Researcher: This site on a Lactobacillaceae NADH-flavin reductase mixes exposed hydrophobic side chains with charged ones, many on loops. How does a 93-residue minibinder cover the former without burying the latter unpaired?

The target sequence is MKLFILGATGRTGQELVRQALSDGHEVVAYVRSPEKLNSQEKLTIIQGTLEETTKLQQAMMSCDAVLVALGNPIKDSSADLFASFMPQLIKIMRLAAVSRIIVLSSLGTGETIRNVTYPYKIGVQTFLKGNQADHEKGERHLIASNLNWTLVYPGPLFDGPKTEHPLVRNAASGYKMPGAPRTNRADVAAVMLSQLNREESYQQKLLMCSKQKK

The starting binder is EDEIDEIYAFFIGKVEKNPEAFDEKMLEAFKNKDFMRALFKDLDKIGKLFMSGKITDDELDKALEKLAKESGFFDEEFLEFLMFLLYIIKPPY

Here is the predicted structure of the unmutated complex.
Amino acid sequence: MKLFILGATGRTGQELVRQALSDGHEVVAYVRSPEKLNSQEKLTIIQGTLEETTKLQQAMMSCDAVLVALGNPIKDSSADLFASFMPQLIKIMRLAAVSRIIVLSSLGTGETIRNVTYPYKIGVQTFLKGNQADHEKGERHLIASNLNWTLVYPGPLFDGPKTEHPLVRNAASGYKMPGAPRTNRADVAAVMLSQLNREESYQQKLLMCSKQKK
Amino acid sequence: EDEIDEIYAFFIGKVEKNPEAFDEKMLEAFKNKDFMRALFKDLDKIGKLFMSGKITDDELDKALEKLAKESGFFDEEFLEFLMFLLYIIKPPY
């Protein structure tokens, strides 16, 4: 497939690019800081901002799917990144005739608060509140769209290798994610890529982690 | 040092904005700056060992269990969450 990737310079985004190319996909990485990515076969690096809508649309044309791995650090919640960008992205996707999108969120955002337990639930309600509020606002637009979206909600993110069997559960099942489950960014990328052609994931919210507590 | 003090200031600031999320014993422990600084230093050391690959997942779990027992206030799940919070507050770039 030809994949349009936002957030490709972030730690999860770099895993997405690496794994997508290794799986034989073509990648269009639309980034502000192209120097953070190395040139590779089947990788097109396009420098641009999220406000350059014509450039975004042109870069997305001929792509089969959009992957979004834009990160919001806790300390830097200064922008309404998802709340303001998501409606624009939906318009651009319609103009480019691209209907498949997979968005990285975080466990506890929006309705997935019902899927968290102590102590992570306290963390969401206190330390993570601002960052997840922006994500929820942006995600609400996507959920209300007619796009073939999938939202992925990992537990706390760490660097580490892919694992053999990351846990994946549909949020609608009512599954309660125990504790503060460690989640490797490599597994997030693998799970996101695994959903590309999985129609069962269309318009679904997926919980995930790398290691589950006993 | 200065990093731990910044982490504590961020942490206690968030706690004070949402005190209803915590019980009285936890709030008392959080306000003990010397105790919390020592705890954050231990968690930072453990977290760096884990993220550098020097300890396994099982060794991390045992280290958190030991620290929870020594603290007398926090269980290992809350300490793991605190370790995660340290990682987010000071990302490696």
């Amino acid at each position: 497939m030809k994949l349009f990737i936002l957030g490709a310079t972030g730690r999860t985004g770099q895993e997405l690019v690496r794994q997508a190319l290794s799986d034989g996909h073509e990648v269009v990485a639309y980034v502000r800081s192209p120097e953070k990515l190395n040139s590779q076969e089947k990788l097109t690096i396009i420098q641009g901002t999220l406000e350059e809508t014509t450039k975004l649309q042109q870069a997305m044309m001929s792509c089969d799917a959009v992957l979004v791995a834009l990160g919001n650090p806790i300390k830097d919640s200064s922008a309404d990144l998802f709340a303001s960008f998501m409606p624009q992205l939906i318009k651009i996707m319609r103009l480019a005739a691209v209907s498949r999108i997979i968005v990285l969120s975080s466990l506890g955002t929006g309705e997935t608060i019902r899927n968290v337990t102590y102590p992570y639930k306290i963390g969401v309600q206190t330390f993570l509140k601002g960052n997840q509020a922006d994500h929820e606002k942006g995600e609400r637009h996507l959920i209300a769209s007619n796009l073939n979206w999938t939202l992925v909600y990992p537990g706390p993110l760490f660097d580490g290798p892919k694992t053999e069997h990351p846990l994946v559960r549909n949020a609608a099942s009512g599954y309660k994610m125990p504790g503060a489950p460690r989640t490797n960014r490599a597994d997030v990328a693998a799970v996101m890529l695994s959903q590309l052609n999985r129609e069962e994931s269309y318009q679904q919210k997926l919980l995930m982690c790398s290691k589950q507590k006993k | 040092e200065d990093e731990i003090d910044e982490i504590y200031a961020f942490f206690i600031g968030k706690v004070e904005k949402n005190p209803e999320a915590f019980d009285e014993k936890m709030l008392e422990a959080f306000k003990n700056k010397d105790f919390m600084r020592a705890l954050f230093k231990d968690l930072d050391k453990i977290g760096k060992l884990f993220m550098s690959g020097k300890i396994t997942d099982d060794e991390l779990d045992k280290a958190l269990e030991k620290l929870a027992k020594e603290s007398g206030f926090f269980d290992e799940e809350f300490l793991e969450f605190l370790m995660f919070l340290l990682y987010i507050i000071k990302p490696p770039y």

Modeller: Every structure and binding effect here is a computational prediction, with no experimental measurement behind it. Edits refer to the binder, and each mutant is compared with the incumbent, the best design so far.

Researcher: Do F50M, D57N, D61E and F78R together weaken the interaction?

Modeller: Yes, the predicted interaction weakens greatly. In the incumbent, F50 in helix 3 touches the target's R182, D57 and D61 in helix 4 form salt bridges to its K211, D61 also pairs with R182, and F78 in helix 5 meets its Y118. The mutant has no reliable pose, so the damage cannot be traced to one edit.

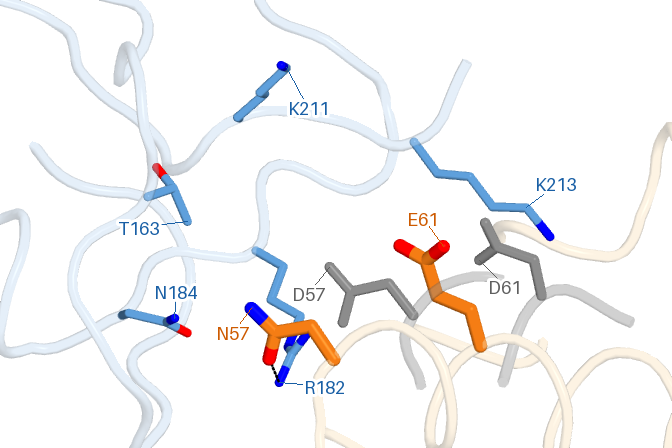
D57N and D61E near target R182, K211 and K213, with old side chains gray, new ones orange and target residues blue. These views use one predicted model apiece and draw its polar contacts as dashes; the text follows the consensus of the predictions, so the two can differ.

Researcher: With F11Y, D75Q, F81P and F84D, would the binder lose grip?

Modeller: Yes, its modelled grip loosens severely. F11 in helix 1 touches target F127, and loop residue D75 hydrogen-bonds to target Y118. In helix 5, F81 covers target P119, Y120, G123 and F127, while F84 meets P156 and F158. No dependable pose emerges. A proline within a helix and a charge against hydrophobic surface are plausible culprits, though neither is isolated.

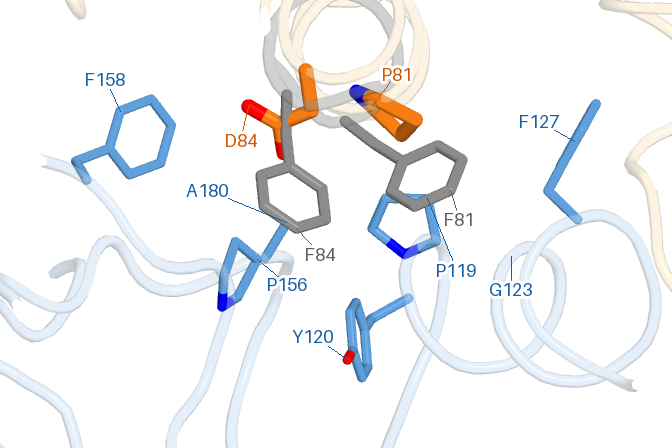
F81P and F84D laid onto the incumbent's pose, near target Y120, F127, P156 and F158.

Researcher: Rate D75L, F78I, Y87D and P92D as a combined modification.

Modeller: Very harmful, by prediction. The edits replace both residues touching target Y118, the helix 5 tyrosine that hydrogen-bonds to target R11, D159 and R185, and a tail proline resting against R11. The mutant cannot be placed with confidence, leaving no new contacts to interpret.

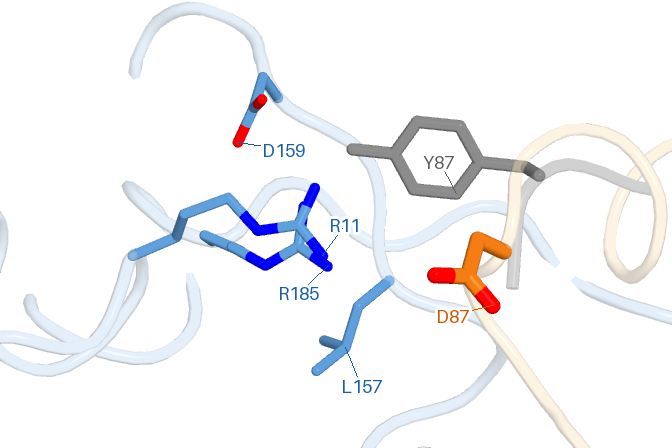
Y87D laid onto the incumbent's pose, near target R11, D159 and R185.

Researcher: Do A21G and D57F leave binding intact?

Modeller: No, they impair predicted binding. Loop position 21 only grazes the target either way. F57 trades the salt bridge to target K211 for contact with T163 and R182, and binder F50 loses R182. An acid may suit this basic patch better than a ring, but the glycine could also contribute.

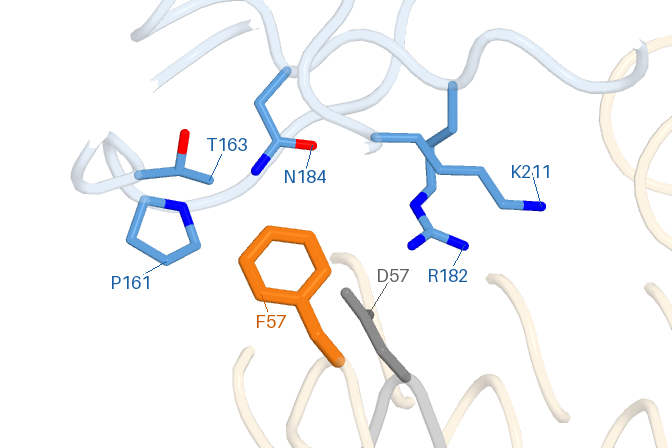
D57F near target T163, R182 and K211.

Researcher: So if I introduce P91Y, does binding go down?

Modeller: No, predicted binding goes up, and this mutant becomes the incumbent. In the tail, P91 only brushes target R11, whereas Y91 makes a backbone hydrogen bond to it. Binder P92 gains target P73 and D57 pairs with R182, although Y87 loses its bond to D159. Replacing the rigid proline may let the tail settle better.

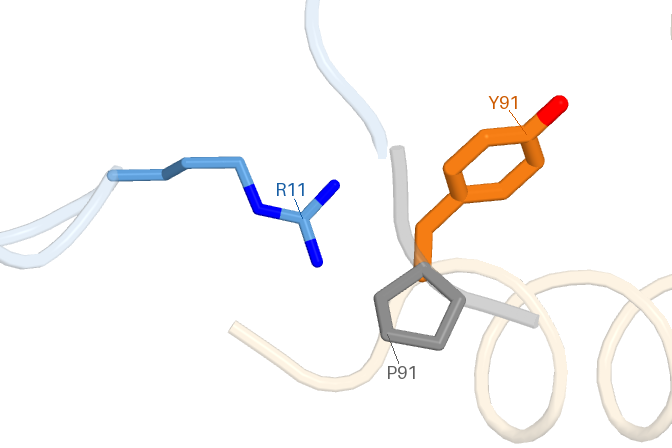
P91Y beside target R11.

Researcher: Should I prioritize F50Q with D75M when choosing binders to make?

Modeller: No, expected binding falls sharply. F50 now touches target F158 and R182. Q50 keeps F158 and hydrogen-bonds to the D159 backbone, but gives up R182. M75 touches target P119 in place of the hydrogen bond to Y118. Either loss might outweigh the new contacts.

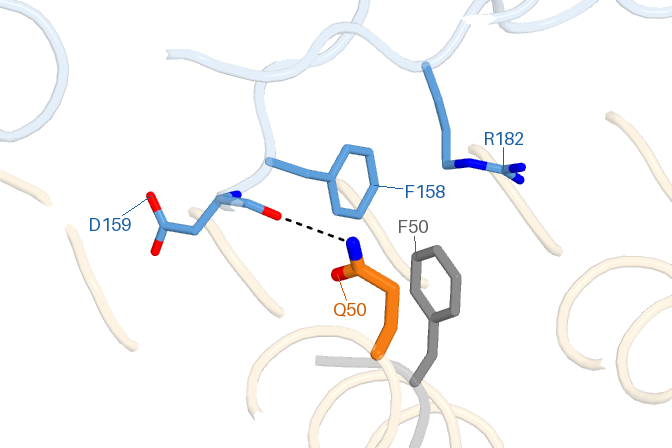
F50Q near target F158, D159 and R182.

Researcher: Does L85I weaken the interaction?

Modeller: No, the predicted interaction is essentially unaffected. Both side chains reach target F127 from helix 5, suggesting that either hydrophobic shape serves. Other contacts shift without net benefit, so L85 stays.

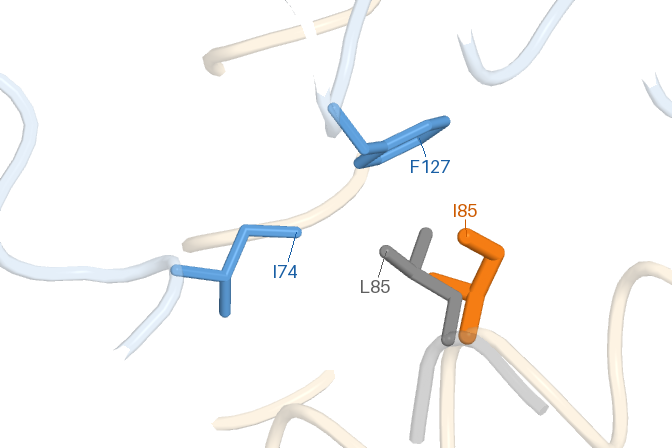
L85I near target I74 and F127.

Researcher: Would a mutant with M51N and F81L lose grip?

Modeller: No, its modelled grip tightens greatly, making it the incumbent. In helix 3, N51 preserves the methionine's contact with target F158 and adds a hydrogen bond to the D159 backbone. L81 still covers target P119, Y120 and G123 but releases F127, which binder F10 picks up. The added bond and a better fit for leucine are both credible explanations, and this pair cannot separate them.

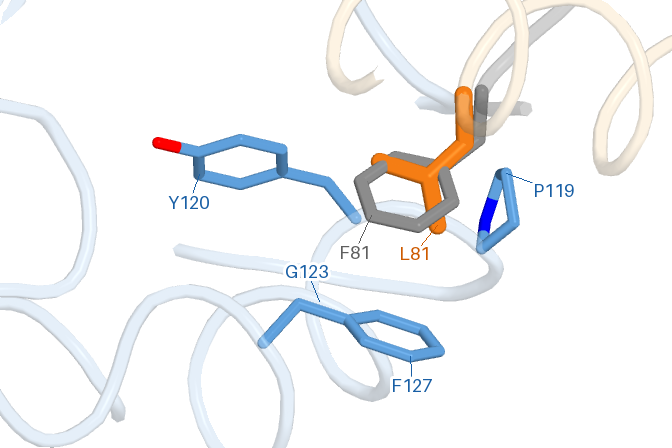
F81L near target P119, Y120, G123 and F127.

Researcher: Rate A21F as a modification.

Modeller: Neutral, most likely, by prediction. The alanine scarcely reaches target I122 and T126, while the ring lies against Q125 and T126. Covering that polar surface apparently earns little, and the incumbent stands.

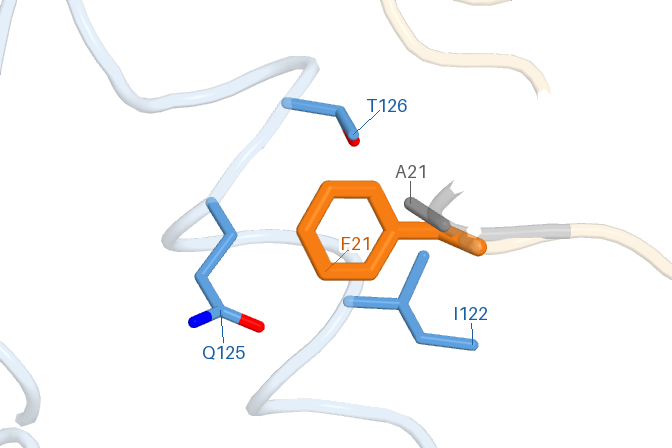
A21F near target I122, Q125 and T126.

Researcher: Do L64I and L85G leave binding intact?

Modeller: No, computed binding suffers. L64 in helix 4 only skims target R182, and I64 has no consistent contact. L85 lies against target F127 and L128, but G85 hardly reaches F127, which binder V15 and F22 also lose. Glycine probably leaves a gap and loosens the helix, though L64I may share the cost.

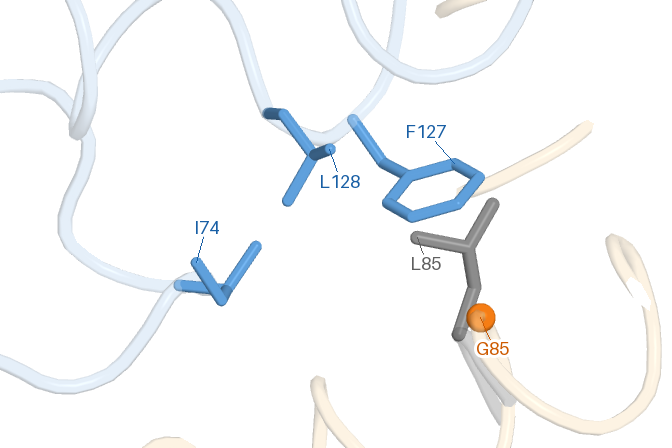
L85G near target I74, F127 and L128.

Researcher: If I introduce F50D and D61N, does binding go down?

Modeller: Yes, predicted binding drops steeply. D50 forms a salt bridge with target R182 but abandons F158. N61 loses the salt bridges to target R182 and K213, retaining only a faint touch on the lysine. One new ion pair seemingly cannot repay the lost ring and the lost acid together.

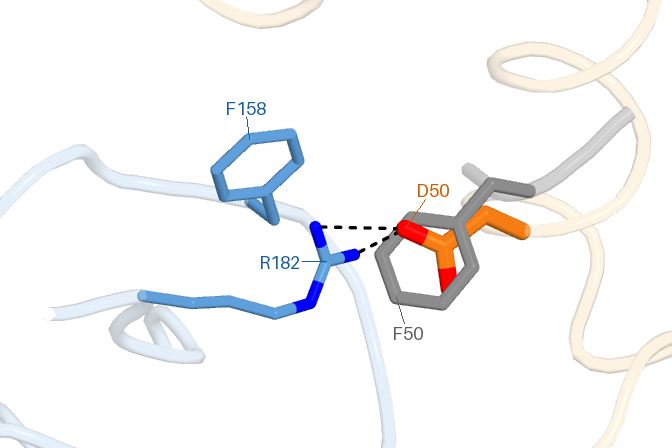
F50D near target F158 and R182.

Researcher: Should I prioritize the combination of K14N, F50M, E77Y and Y93V?

Modeller: No, expected binding falls. N14 in helix 1 keeps target F127 and adds T126. Y77 in helix 5 keeps target P119 and adds K213, and terminal V93 meets G71 where the tyrosine brushed G10 and R11. However, M50 loses target R182, and binder F11, V15 and F22 all leave F127. Those losses may explain the decline, without singling out an edit.

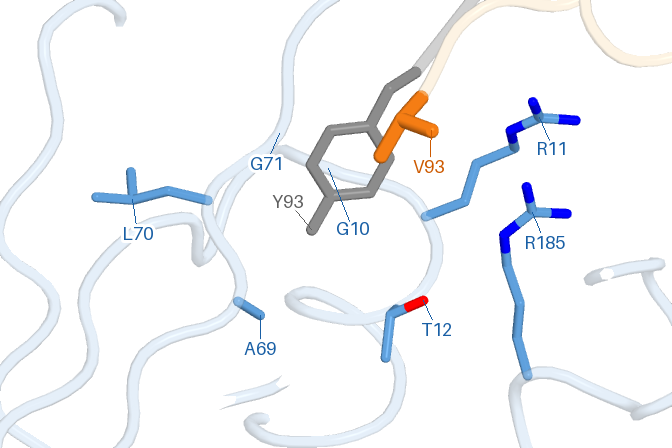
Y93V near target G10, R11 and G71.

Researcher: Do K14N, A21F, F50Y and F84A together weaken the interaction?

Modeller: No, the predicted interaction tightens, and all four enter the incumbent. Y50 retains target F158 and R182 while adding a hydrogen bond to the arginine. A84 still touches target P156 and F158, though no longer L157, and binder Y87 gains contact with F158 and D159. N14 stays against target F127, and F21 reaches Q125 and T126. The tyrosine's bond is an attractive explanation, but only A21F has a separate test, where it is neutral.

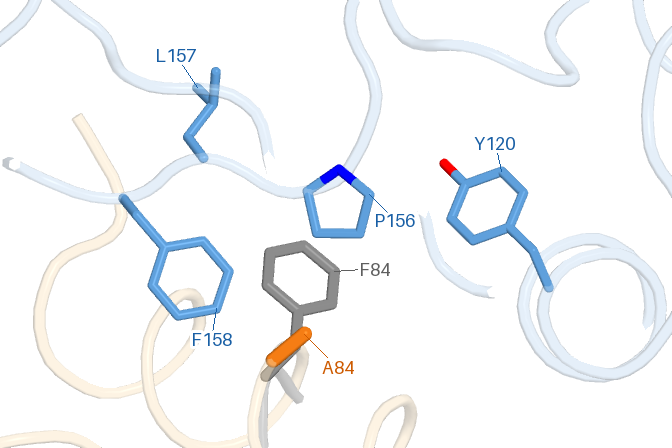
F84A near target P156, L157 and F158.

Researcher: Would the Y87N mutant lose grip?

Modeller: No, its modelled grip stays about the same. N87 gives up hydrogen bonds to target R11 and D159, but keeps F158 and bonds to the L157 backbone. Binder N51 gains a further bond to D159, which may compensate. The incumbent keeps Y87.

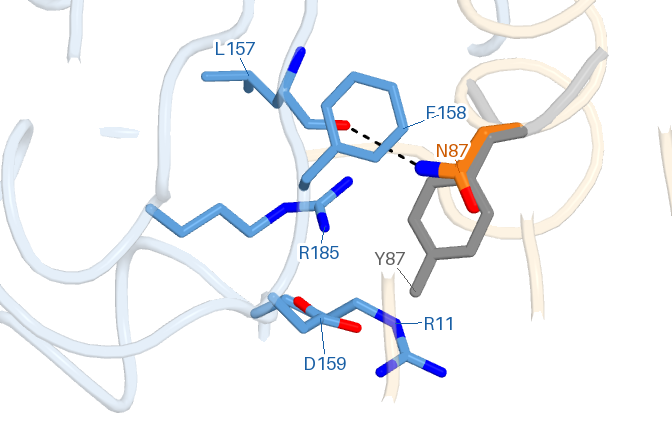
Y87N near target R11, L157, F158 and D159.

Researcher: Rate Y91L as a modification.

Modeller: Harmful, most likely, by prediction, so Y91 stays. Both residues touch target R11 and make a backbone hydrogen bond to R185, so the local contacts do not explain the result. Farther away, binder F22 loses target T126 and F127, and F78 loses I122, perhaps reflecting a shifted pose.

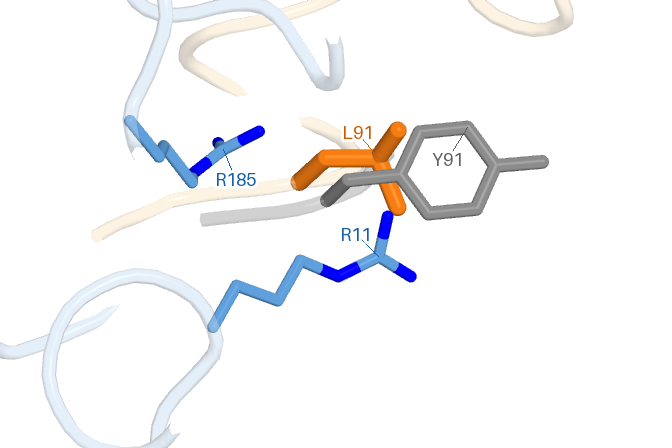
Y91L near target R11 and R185.

Researcher: Does N18G leave binding intact?

Modeller: Yes, predicted binding is essentially untouched. Loop residue N18 rests against target T126, which glycine only grazes. That contact appears dispensable, but removing it brings no gain, so N18 remains.

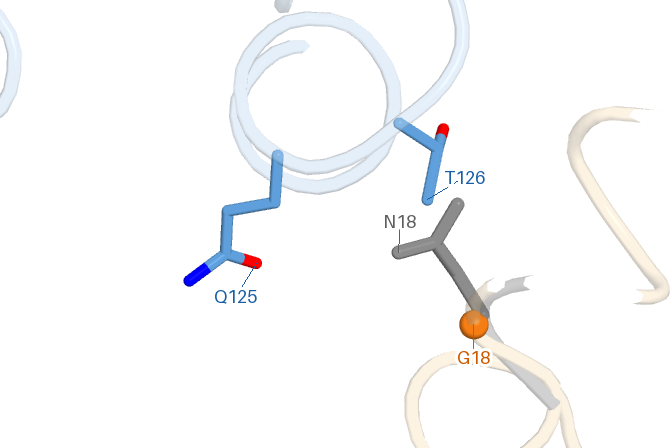
N18G near target Q125 and T126.

Researcher: Which design comes out best overall?

Modeller: The incumbent carrying K14N, A21F, F50Y, M51N, F81L, F84A and P91Y. It is predicted to bind far better than the start, with a confidently modelled interface.

Its sequence is EDEIDEIYAFFIGNVEKNPEFFDEKMLEAFKNKDFMRALFKDLDKIGKLYNSGKITDDELDKALEKLAKESGFFDEEFLELLMALLYIIKYPY

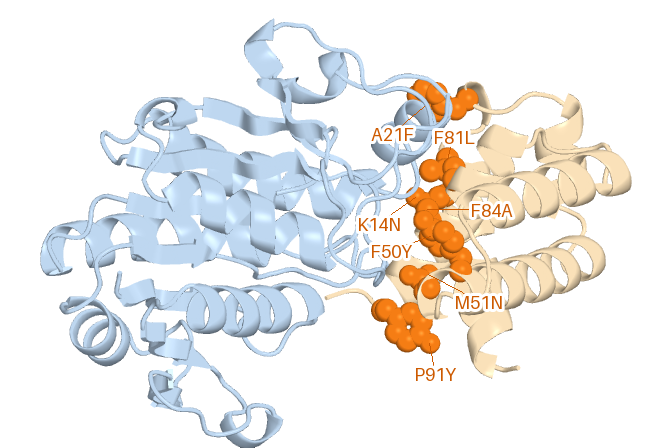
The final complex, with the target pale blue, the binder pale orange and side chains that differ from the start as orange spheres.

Researcher: What does this target want from a binder?

Modeller: The predictions favor hydrophobic cover for target F127, supplied by binder F10, F11, V15, F22 and a leucine or isoleucine at 85. Binder L81 fits the neighbouring P119, Y120 and G123, while I88 and I89 cover I74. Against target P156 and F158, alanine suffices at 84 in the best design.

Around target F158, D159 and R182, they favor combining surface contact with hydrogen bonding, through an aromatic residue at 50, tyrosine in the best design, and asparagine at 51. Binder acids at 57, 61 and 80 pair with target R182, and D75 bonds to Y118. Beside target R11, tyrosine at 91 outperforms both proline and leucine. Binder positions 18, 21 and 87 tolerate the single edits tried.

The predictions argue against losing the ring at 50, removing the acids at 57, 61 or 75, or putting proline at 81, aspartate at 84 or glycine at 85. Those warnings all come from mutants with several edits, so each identifies a risk whose individual cost remains uncertain.